Side-chain changes in a minibinder designed against a Rhodothermaceae Smr domain-containing protein

Target sequence: MMNPRLTDDGIRPELDLHGCTVNEALKLARQLIIESVRRGRDSVRLIHGKSTSTPGNRTIKSALTELIDSSELALHVSGAFKSEGHMIIALRRRGNRHIPGRMTLRNISHS

Starting sequence of the 83-residue binder: NEPLEVIGKFTLDLPVDGDEYEILFDLLKNGQFTIKSIQKENGEPVDEEEAEEVFVQGQIEIEEIVDELYEALEEEEEEEEEQ

Predicted complex (target, then binder):
């Protein structure tokens, strides 16, 4: 299977970021979060895998944590549940109506 | 970006599918929450898949409680400054 991979059942999208560079993972996660808020989704699931910490090395997990815990996405994120290999990001939908249709890597990049 | 300050630590009880869960979360300075643990009141172990389902099912109620707590803290701060 090729990564990155976005699987969306129309309710809760799941973005698999194994093998991405940190910068690519951050770009995709930001795009997915913003589009998911626009479509009125409650949450998204980001899969980054279990990473061993190496001093001085930035992992996808640590970069996503920094992104979500910082104020950069404060308008879009209400909270998080973080696990060892993935995290679920709760979204600030702000009353947006549910917009049907499945998200893909292609259509979230055209925002 | 620096990590946001935790301004409160809270516990809530949430029934899901006939079981009672205790959810511990941090409230951050910008109004976000971070789940710290999800446990059963009866002491049975909760694995990652079950914890995720509990979070997903409880998300709306958790968000409502968090927003009420955050707004109350902001109102208290604003009233003190006006005096």
């Amino acid at each position: 299977m090729m990564n990155p991979r976005l699987t969306d059942d129309g309710i809760r999208p799941e973005l698999d970021l194994h093998g991405c560079t940190v910068n690519e993972a951050l770009k995709l996660a930001r795009q997915l979060i913003i589009e998911s808020v626009r479509r009125g989704r409650d949450s998204v699931r980001l899969i980054h895998g279990k990473s061993t910490s190496t001093p001085g090395n930035r992992t996808i997990k640590s970069a996503l944590t920094e992104l979500i815990d910082s104020s950069e996405l404060a308008l879009h994120v209400s909270g998080a549940f973080k696990s060892e290999g993935h995290m679920i990001i709760a979204l600030r939908r702000r009353g947006n109506r549910h917009i049907p249709g499945r998200m893909t890597l292609r259509n979230i990049s055209h925002s | 970006n620096e990590p946001l300050e935790v301004i409160g630590k809270f516990t809530l009880d949430l029934p899901v599918d006939g079981d009672e869960y205790e959810i511990l979360f941090d409230l951050l300075k910008n109004g976000q929450f971070t789940i710290k643990s999800i446990q059963k009141e009866n002491g049975e172990p909760v694995d990652e898949e079950e914890a995720e389902e509990v979070f997903v099912q409880g998300q709306i109620e958790i968000e409502e409680i968090v927003d009420e707590l955050y707004e109350a803290l902001e109102e208290e701060e604003e009233e003190e400054e006006e005096q």

The site on this Smr domain-containing protein from a Rhodothermaceae bacterium centres on the strand running from Ser78 to Lys82. Beside it lie the target's Ile88 and Ala90, with Arg12, Arg45, Arg92, Arg93, Asp42 and Asp69 around the margins. The binder pairs its third strand with that target strand, lays its helix across the neighbouring surface, and reaches target Asp69 and Ser70 with its N-terminal loop. All structures and outcomes here are computed, and none has been checked by experiment. Each round alters the baseline, the best design so far, which is replaced only when a variant improves on it.

In round 1, engagement of the target by the p.Glu63Arg variant is predicted to wane sharply. The helix glutamate hydrogen-bonds to target Ser78 and forms a salt bridge with target Arg93. Arginine pairs with target Asp42 instead, the binder shifts, and its Phe33 loses backbone pairing with target Ala80. A positive charge probably suits this arginine-rich margin poorly. The starting design remains the baseline.

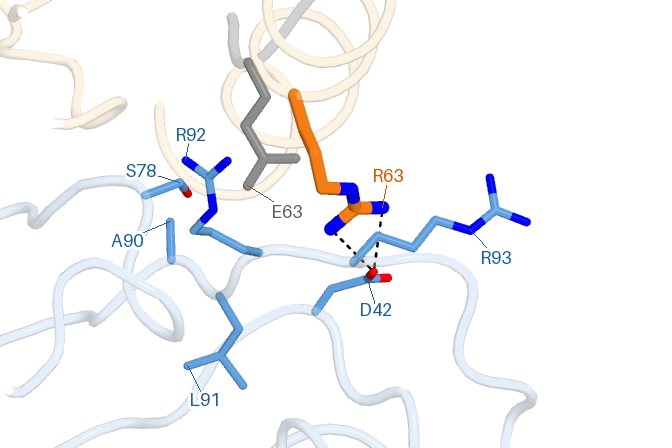
Close-up of p.Glu63Arg near target Asp42, Ser78, Arg92 and Arg93, with the old side chain gray, the new one orange and target residues blue. These views use one predicted model apiece and draw its polar contacts as dashes; the text goes by what most predictions agree on, which may be fewer bonds.

In round 2, the p.Leu4Val/p.Phe33Tyr/p.Glu52Gln change seems to do little to predicted binding and is not kept. The shorter Val4 only grazes target Asp69, while Tyr33 preserves the strand pairing but lacks phenylalanine's contact with target Ala90. In the helix, Gln52 trades the salt bridge to target Arg45 for a hydrogen bond and still bonds to target His86, suggesting that a neutral polar group can serve here.

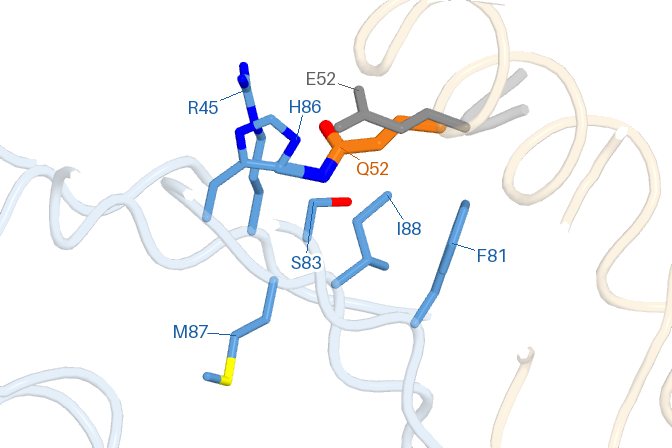
Close-up of p.Glu52Gln with target Arg45, Phe81, His86 and Ile88.

In round 3, p.Asn30Ser/p.Gln32Ile/p.Phe33Tyr is modelled to bind more tightly and becomes the baseline. Loop residue Ser30 settles against target Ser71, where asparagine had only glancing contacts elsewhere. On the strand, Ile32 gives up glutamine's hydrogen bond to the target Val77 backbone and packs on target Ala74 and Val77, a plausible home for a nonpolar side chain. Tyr33 maintains the pairing, and binder Phe55 gains contact with target Ala80 and Ala90. No single substitution can be credited.

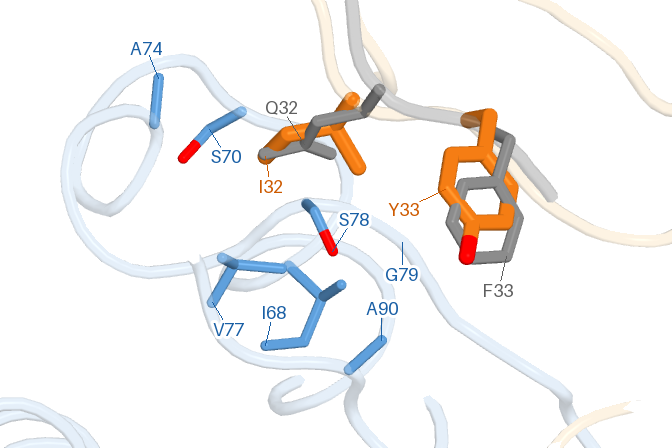
Close-up of p.Gln32Ile/p.Phe33Tyr with target Ala74, Val77, Ser78 and Gly79.

In round 4, predicted engagement declines with p.Ile32Val/p.Ile35Glu/p.Glu48His, which is set aside. Val32 touches target Gly79 in place of Ala74 and Val77. Glu35 retains the backbone bond to target Ala80 but puts a charge against target Phe81, and His48 preserves the hydrogen bond to target Ser83. Poorer nonpolar packing along the strand may be responsible.

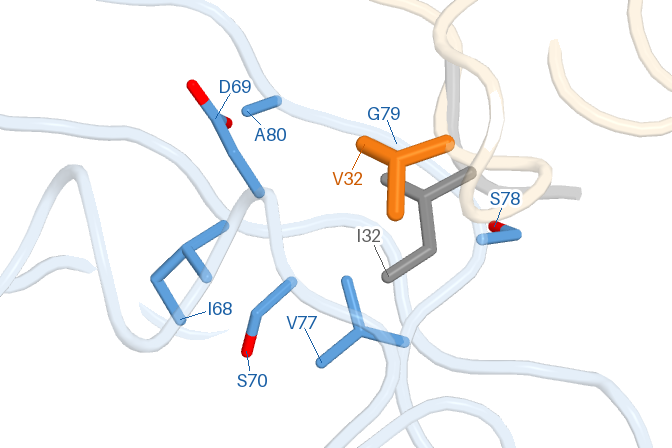
Close-up of p.Ile32Val with target Val77, Ser78 and Gly79.

In round 5, the p.Tyr33Leu change seems to hurt predicted binding badly and is dropped. Leucine keeps the backbone hydrogen bonds to target Ser78 and Ala80, but loses the ring's packing on target Ser78 and Gly79. Glycine has no side chain and leaves a flat surface, which an aromatic ring probably covers better than a branched aliphatic group.

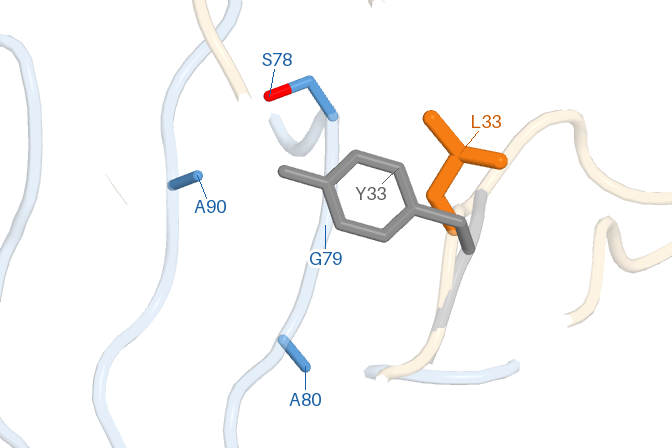
Close-up of p.Tyr33Leu with target Ser78, Gly79 and Ala80.

In round 6, the helix variant p.Ala51Val/p.Glu52Arg/p.Gln59Asn is predicted to bind far more loosely, so the baseline stands. Val51 meets target Phe81 as alanine does. Arg52 loses the hydrogen bonds to target Ser83 and His86 and, although it pairs with target Glu14, comes close to target Arg12 and Arg45. The shorter Asn59 leaves target Asp42 for Ser78. Charge repulsion is a plausible contributor, though it is not isolated.

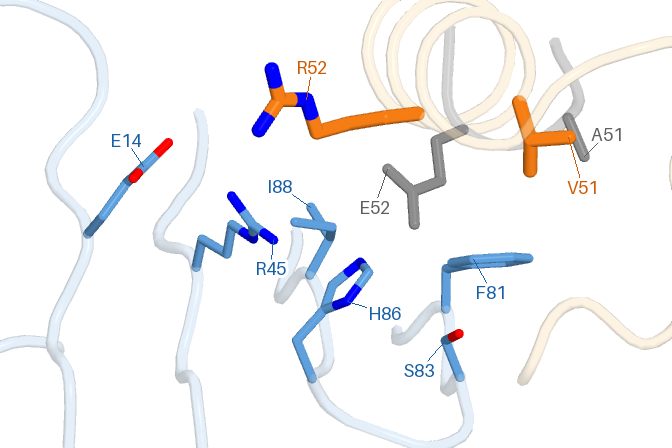
Close-up of p.Ala51Val/p.Glu52Arg with target Glu14, Arg45, Phe81 and His86.

In round 7, modelled engagement by p.Ile32Pro falls steeply, and the change is discarded. Proline touches target Asp69, Val77 and Gly79 but loses Ala74, while binder Ser30 and Phe55 lose contact with target Ser71 and Ala90, respectively. Proline restricts the backbone and lacks an amide hydrogen, so it may distort the strand next to the pairing residues.

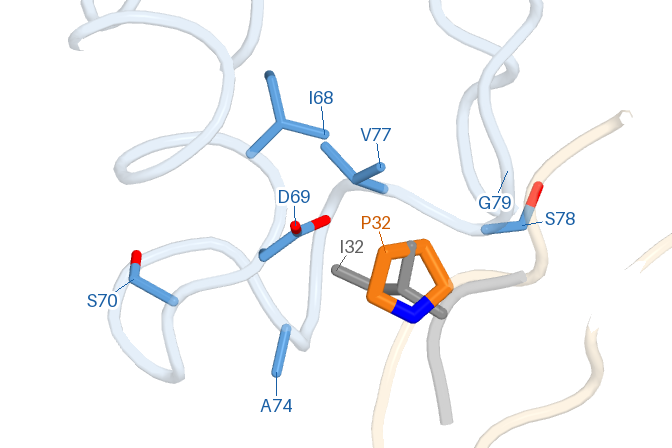
Close-up of p.Ile32Pro with target Asp69, Ala74, Val77 and Gly79.

In round 8, the p.Leu4Asn/p.Tyr33Gly/p.Asp67Glu change seems highly damaging to predicted binding and is not adopted. Asn4 leaves target Ser70 and Ser71, and Glu67 fails to maintain the salt bridge to target Arg92. Gly33 loses both the ring's packing and the backbone pairing, and the binder moves. Flexible glycine is a poor strand former, making it the likeliest cause in light of round 5.

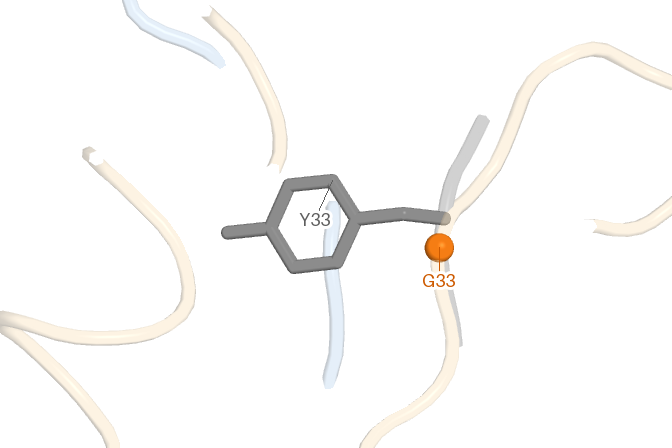
Close-up of p.Tyr33Gly with the old binder overlaid on the new pose and no target residue near enough to draw.

In round 9, p.Glu48Tyr/p.Glu52Ile/p.Val56Trp is expected to bind more loosely and is passed over. Tyr48 rests on target His86, Ile52 keeps only the contact with target Phe81, and Trp56 adds target Ile88 to valine's contact with Arg12. The glutamates' hydrogen bonds to target Ser83 and His86 disappear. Added nonpolar bulk apparently does not compensate along this partly polar edge.

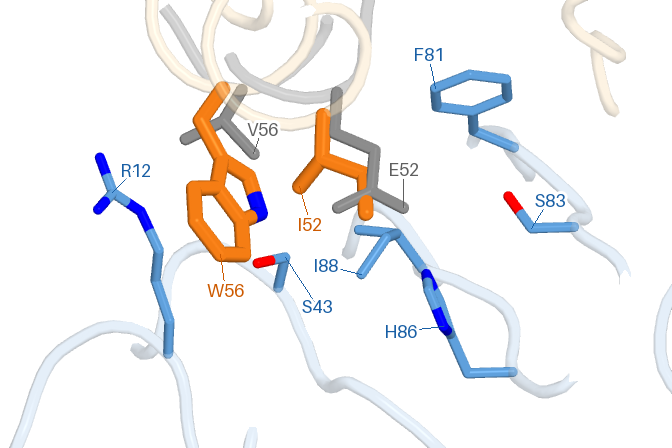
Close-up of p.Glu52Ile/p.Val56Trp with target Arg12, Phe81, His86 and Ile88.

In round 10, predicted engagement intensifies with p.Pro3Asp, which becomes the baseline. Proline in the N-terminal loop merely brushes target Asp69. Aspartate lies against target Ser70 and Ser71 and hydrogen-bonds to both the backbone and side chain of Ser71. Binder Ser30 also gains a bond to the target Asp69 backbone. A short hydrogen-bond acceptor appears to fasten the binder to this serine-bearing loop.

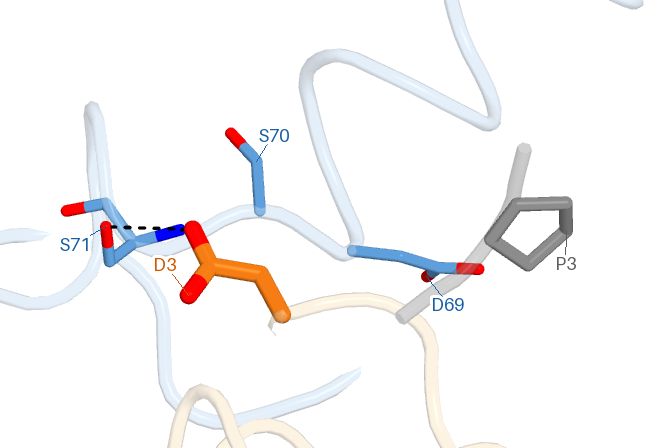
Close-up of p.Pro3Asp with target Asp69, Ser70 and Ser71, the old binder overlaid on the new pose.

In round 11, the p.Phe55Leu change seems to hurt predicted binding severely and is rejected. The helix phenylalanine spans target Ala80, Phe81, Ile88 and Ala90, the nonpolar centre of the site. With leucine, no reliable bound arrangement emerges, so its contacts cannot be described. The smaller side chain presumably leaves this patch underfilled.

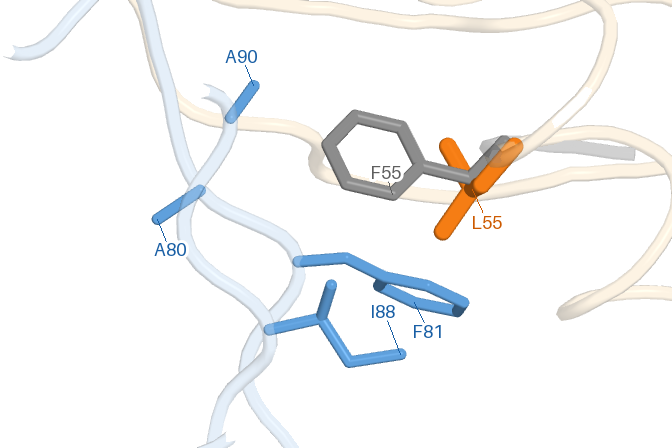
Close-up of p.Phe55Leu overlaid on the earlier design's pose, with target Ala80, Phe81, Ile88 and Ala90.

In round 12, p.Glu52His/p.Val56Leu/p.Asp67Ile is modelled to bind much more loosely and is not retained. In the current baseline, Glu52 pairs with target Arg45 and bonds to target His86; histidine does neither, bonding to target Ser83 instead. Leu56 still meets target Arg12, while Ile67 forfeits the salt bridge to target Arg92. Binder Asp3 also loses its bonds to target Ser71, so the cost may be spread across the interface.

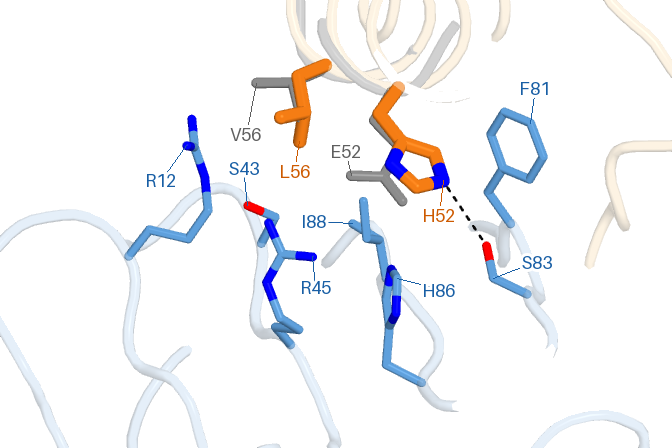
Close-up of p.Glu52His/p.Val56Leu with target Arg12, Arg45, Ser83 and His86.

In round 13, predicted engagement persists essentially unchanged with p.Leu4Asn/p.Glu48Leu/p.Glu74Met, and the baseline stays. Asn4 has only a faint contact with target Asp69, on which leucine packs. Leu48 rests against target Ser83 instead of hydrogen-bonding to it, and neither residue at binder position 74 holds a lasting target contact. These peripheral positions appear permissive.

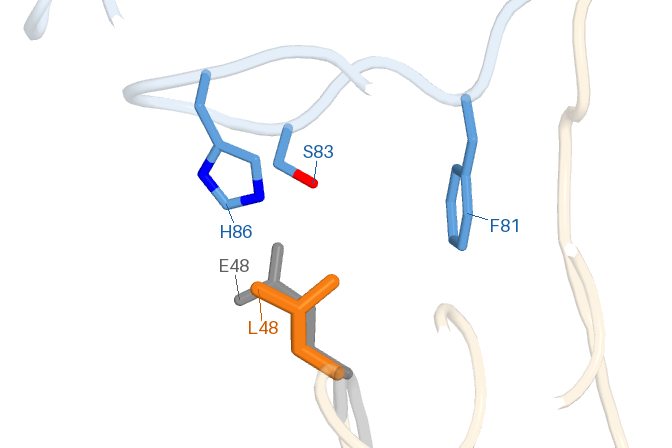
Close-up of p.Glu48Leu with target Phe81, Ser83 and His86.

In round 14, the p.Leu4Gln/p.Tyr33Leu/p.Glu48Ala change seems to weaken predicted binding greatly and is dropped. Gln4 only skims target Glu66 and Asp69, and Ala48 cannot bond to target Ser83. Leu33 again keeps the backbone pairing without covering target Ser78 and Gly79. Since that substitution is very costly alone in round 5, it probably accounts for much of the loss.

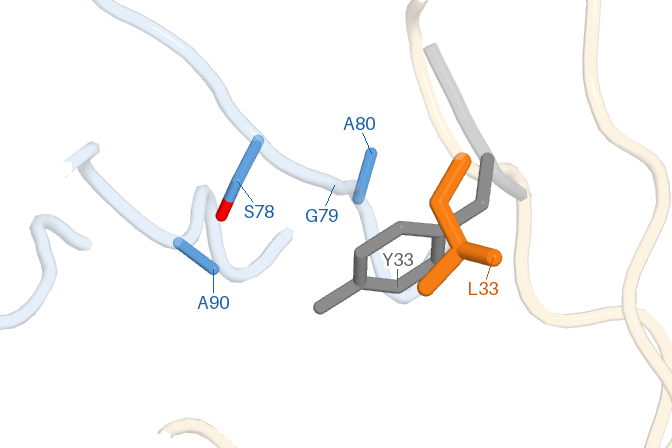
Close-up of p.Tyr33Leu with target Ser78, Gly79 and Ala80.

In round 15, p.Leu28Val/p.Tyr33Phe/p.Glu63Arg is predicted to bind far more loosely and is set aside. Val28, on the second strand, no longer reaches target Asp69, whereas Phe33 reproduces tyrosine's contacts. Arg63 hydrogen-bonds to target Ser78 but puts a like charge beside target Arg92, glutamate's salt-bridge partner in this baseline. Together with round 1, this points to the charge reversal as a likely cause.

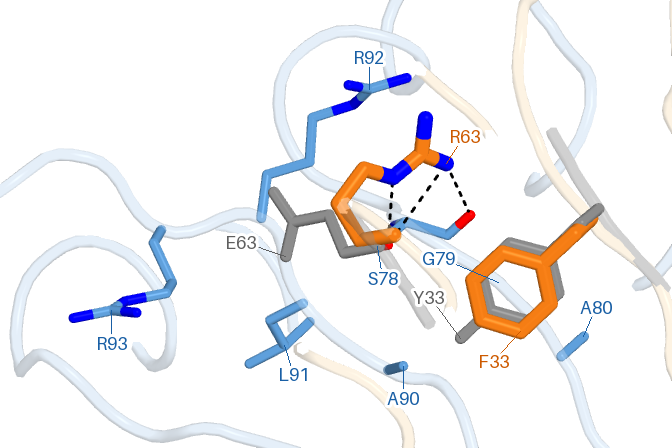
Close-up of p.Tyr33Phe/p.Glu63Arg with target Ser78, Gly79, Arg92 and Arg93.

In round 16, modelled engagement by p.Leu28Ala/p.Glu48Ala/p.Glu52Arg wanes markedly, leaving the baseline in place. The alanines lose contact with target Asp69 and Ser83, respectively. Arg52 replaces the salt bridge to target Arg45 with a close approach of like charges, and binder Asp3 loses its bonds to target Ser71. Repulsion may contribute as in round 6, but the effect of shortening Leu28 cannot be separated from it.

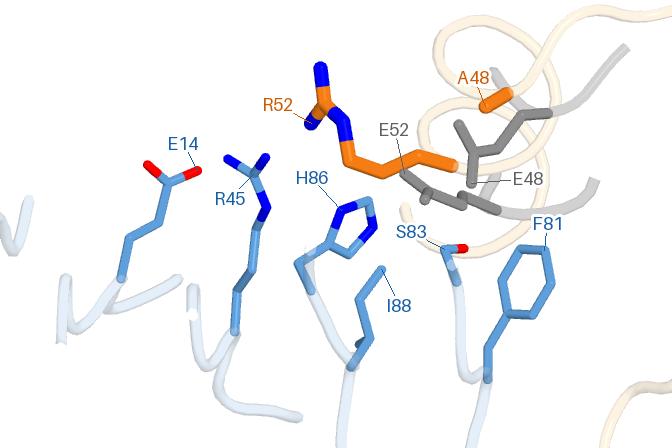
Close-up of p.Glu48Ala/p.Glu52Arg with target Arg45, Ser83, His86 and Ile88.

In round 17, the p.Glu48Leu change seems to make no real difference to predicted binding and is not carried forward. Leucine again substitutes packing for the hydrogen bond to target Ser83. Because the change is made alone, it indicates that this bond is replaceable.

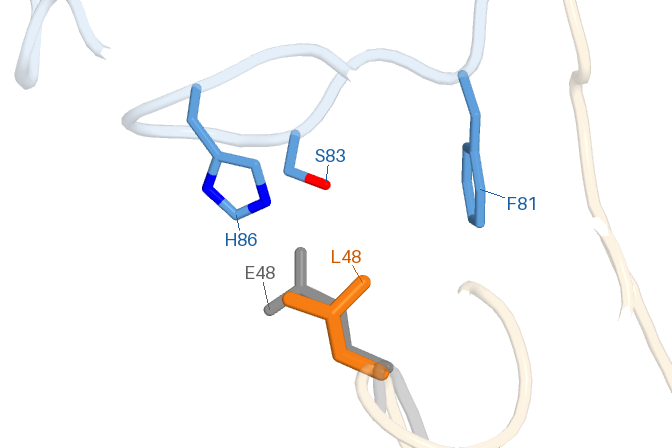
Close-up of p.Glu48Leu with target Phe81, Ser83 and His86.

In round 18, p.Glu52Asp/p.Glu64His/p.Asp67Trp is expected to bind about as tightly as the baseline, which is retained. Asp52 keeps the salt bridge to target Arg45 and the bond to target His86, though it no longer touches target Phe81. His64 and Trp67 give up the salt bridges to target Arg93 and Arg92. These outer pairings may contribute little, or be offset by new hydrogen bonds from binder Gly31 and Thr34 to target Arg92 and Lys82.

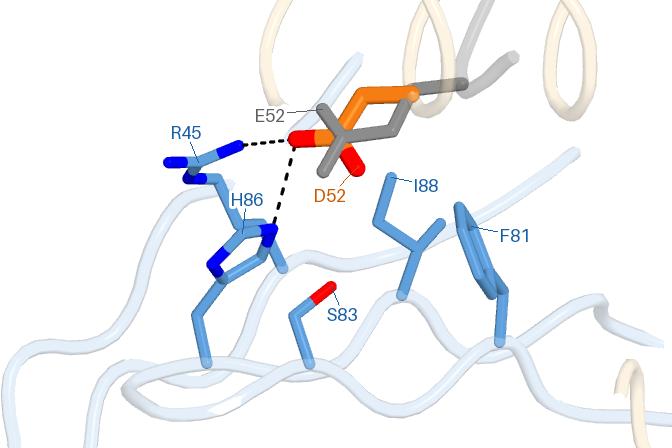
Close-up of p.Glu52Asp with target Arg45, Phe81, His86 and Ile88.

The best design overall comes from round 10 and carries p.Pro3Asp/p.Asn30Ser/p.Gln32Ile/p.Phe33Tyr. It is predicted to bind far better than the starting design, with a confidently modelled interface.

Final binder sequence: NEDLEVIGKFTLDLPVDGDEYEILFDLLKSGIYTIKSIQKENGEPVDEEEAEEVFVQGQIEIEEIVDELYEALEEEEEEEEEQ

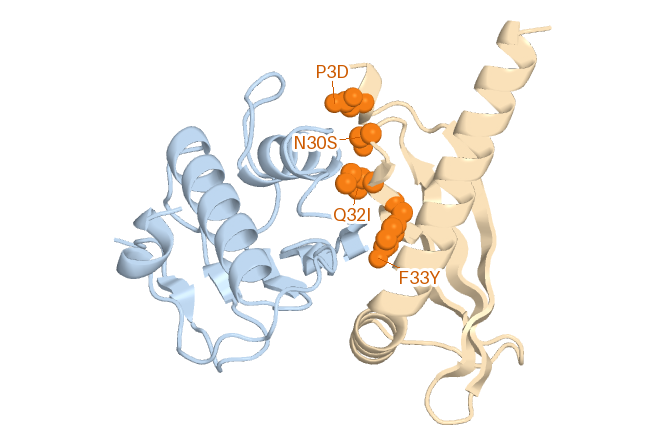
The whole final complex, with the target pale blue, the binder pale orange and side chains that differ from the start shown as orange spheres.

The predictions favor a binder whose strand pairs with target Ser78 and Ala80 through positions 33 and 35, supported by two aromatic side chains: tyrosine or phenylalanine at 33, over target Ser78 and Gly79, and phenylalanine at 55, on the patch around target Phe81 and Ile88. Leucine is an inadequate substitute at either position, and proline at 32 and glycine at 33 are best avoided. Aspartate at binder position 3 is favored for its hydrogen bonds to target Ser71. Ser30, Ile32, Leu28 and Ile35 also appear worth keeping in the binder, although the evidence comes mostly from combined changes.

Along the helix, the predictions favor glutamate at 63 and a residue at 52 that can bond to target Arg45 and His86, whether glutamate, aspartate or glutamine. Arginine is disfavored at both positions, which face positively charged parts of the target. Binder positions 4, 48, 64, 67 and 74 appear to allow more freedom.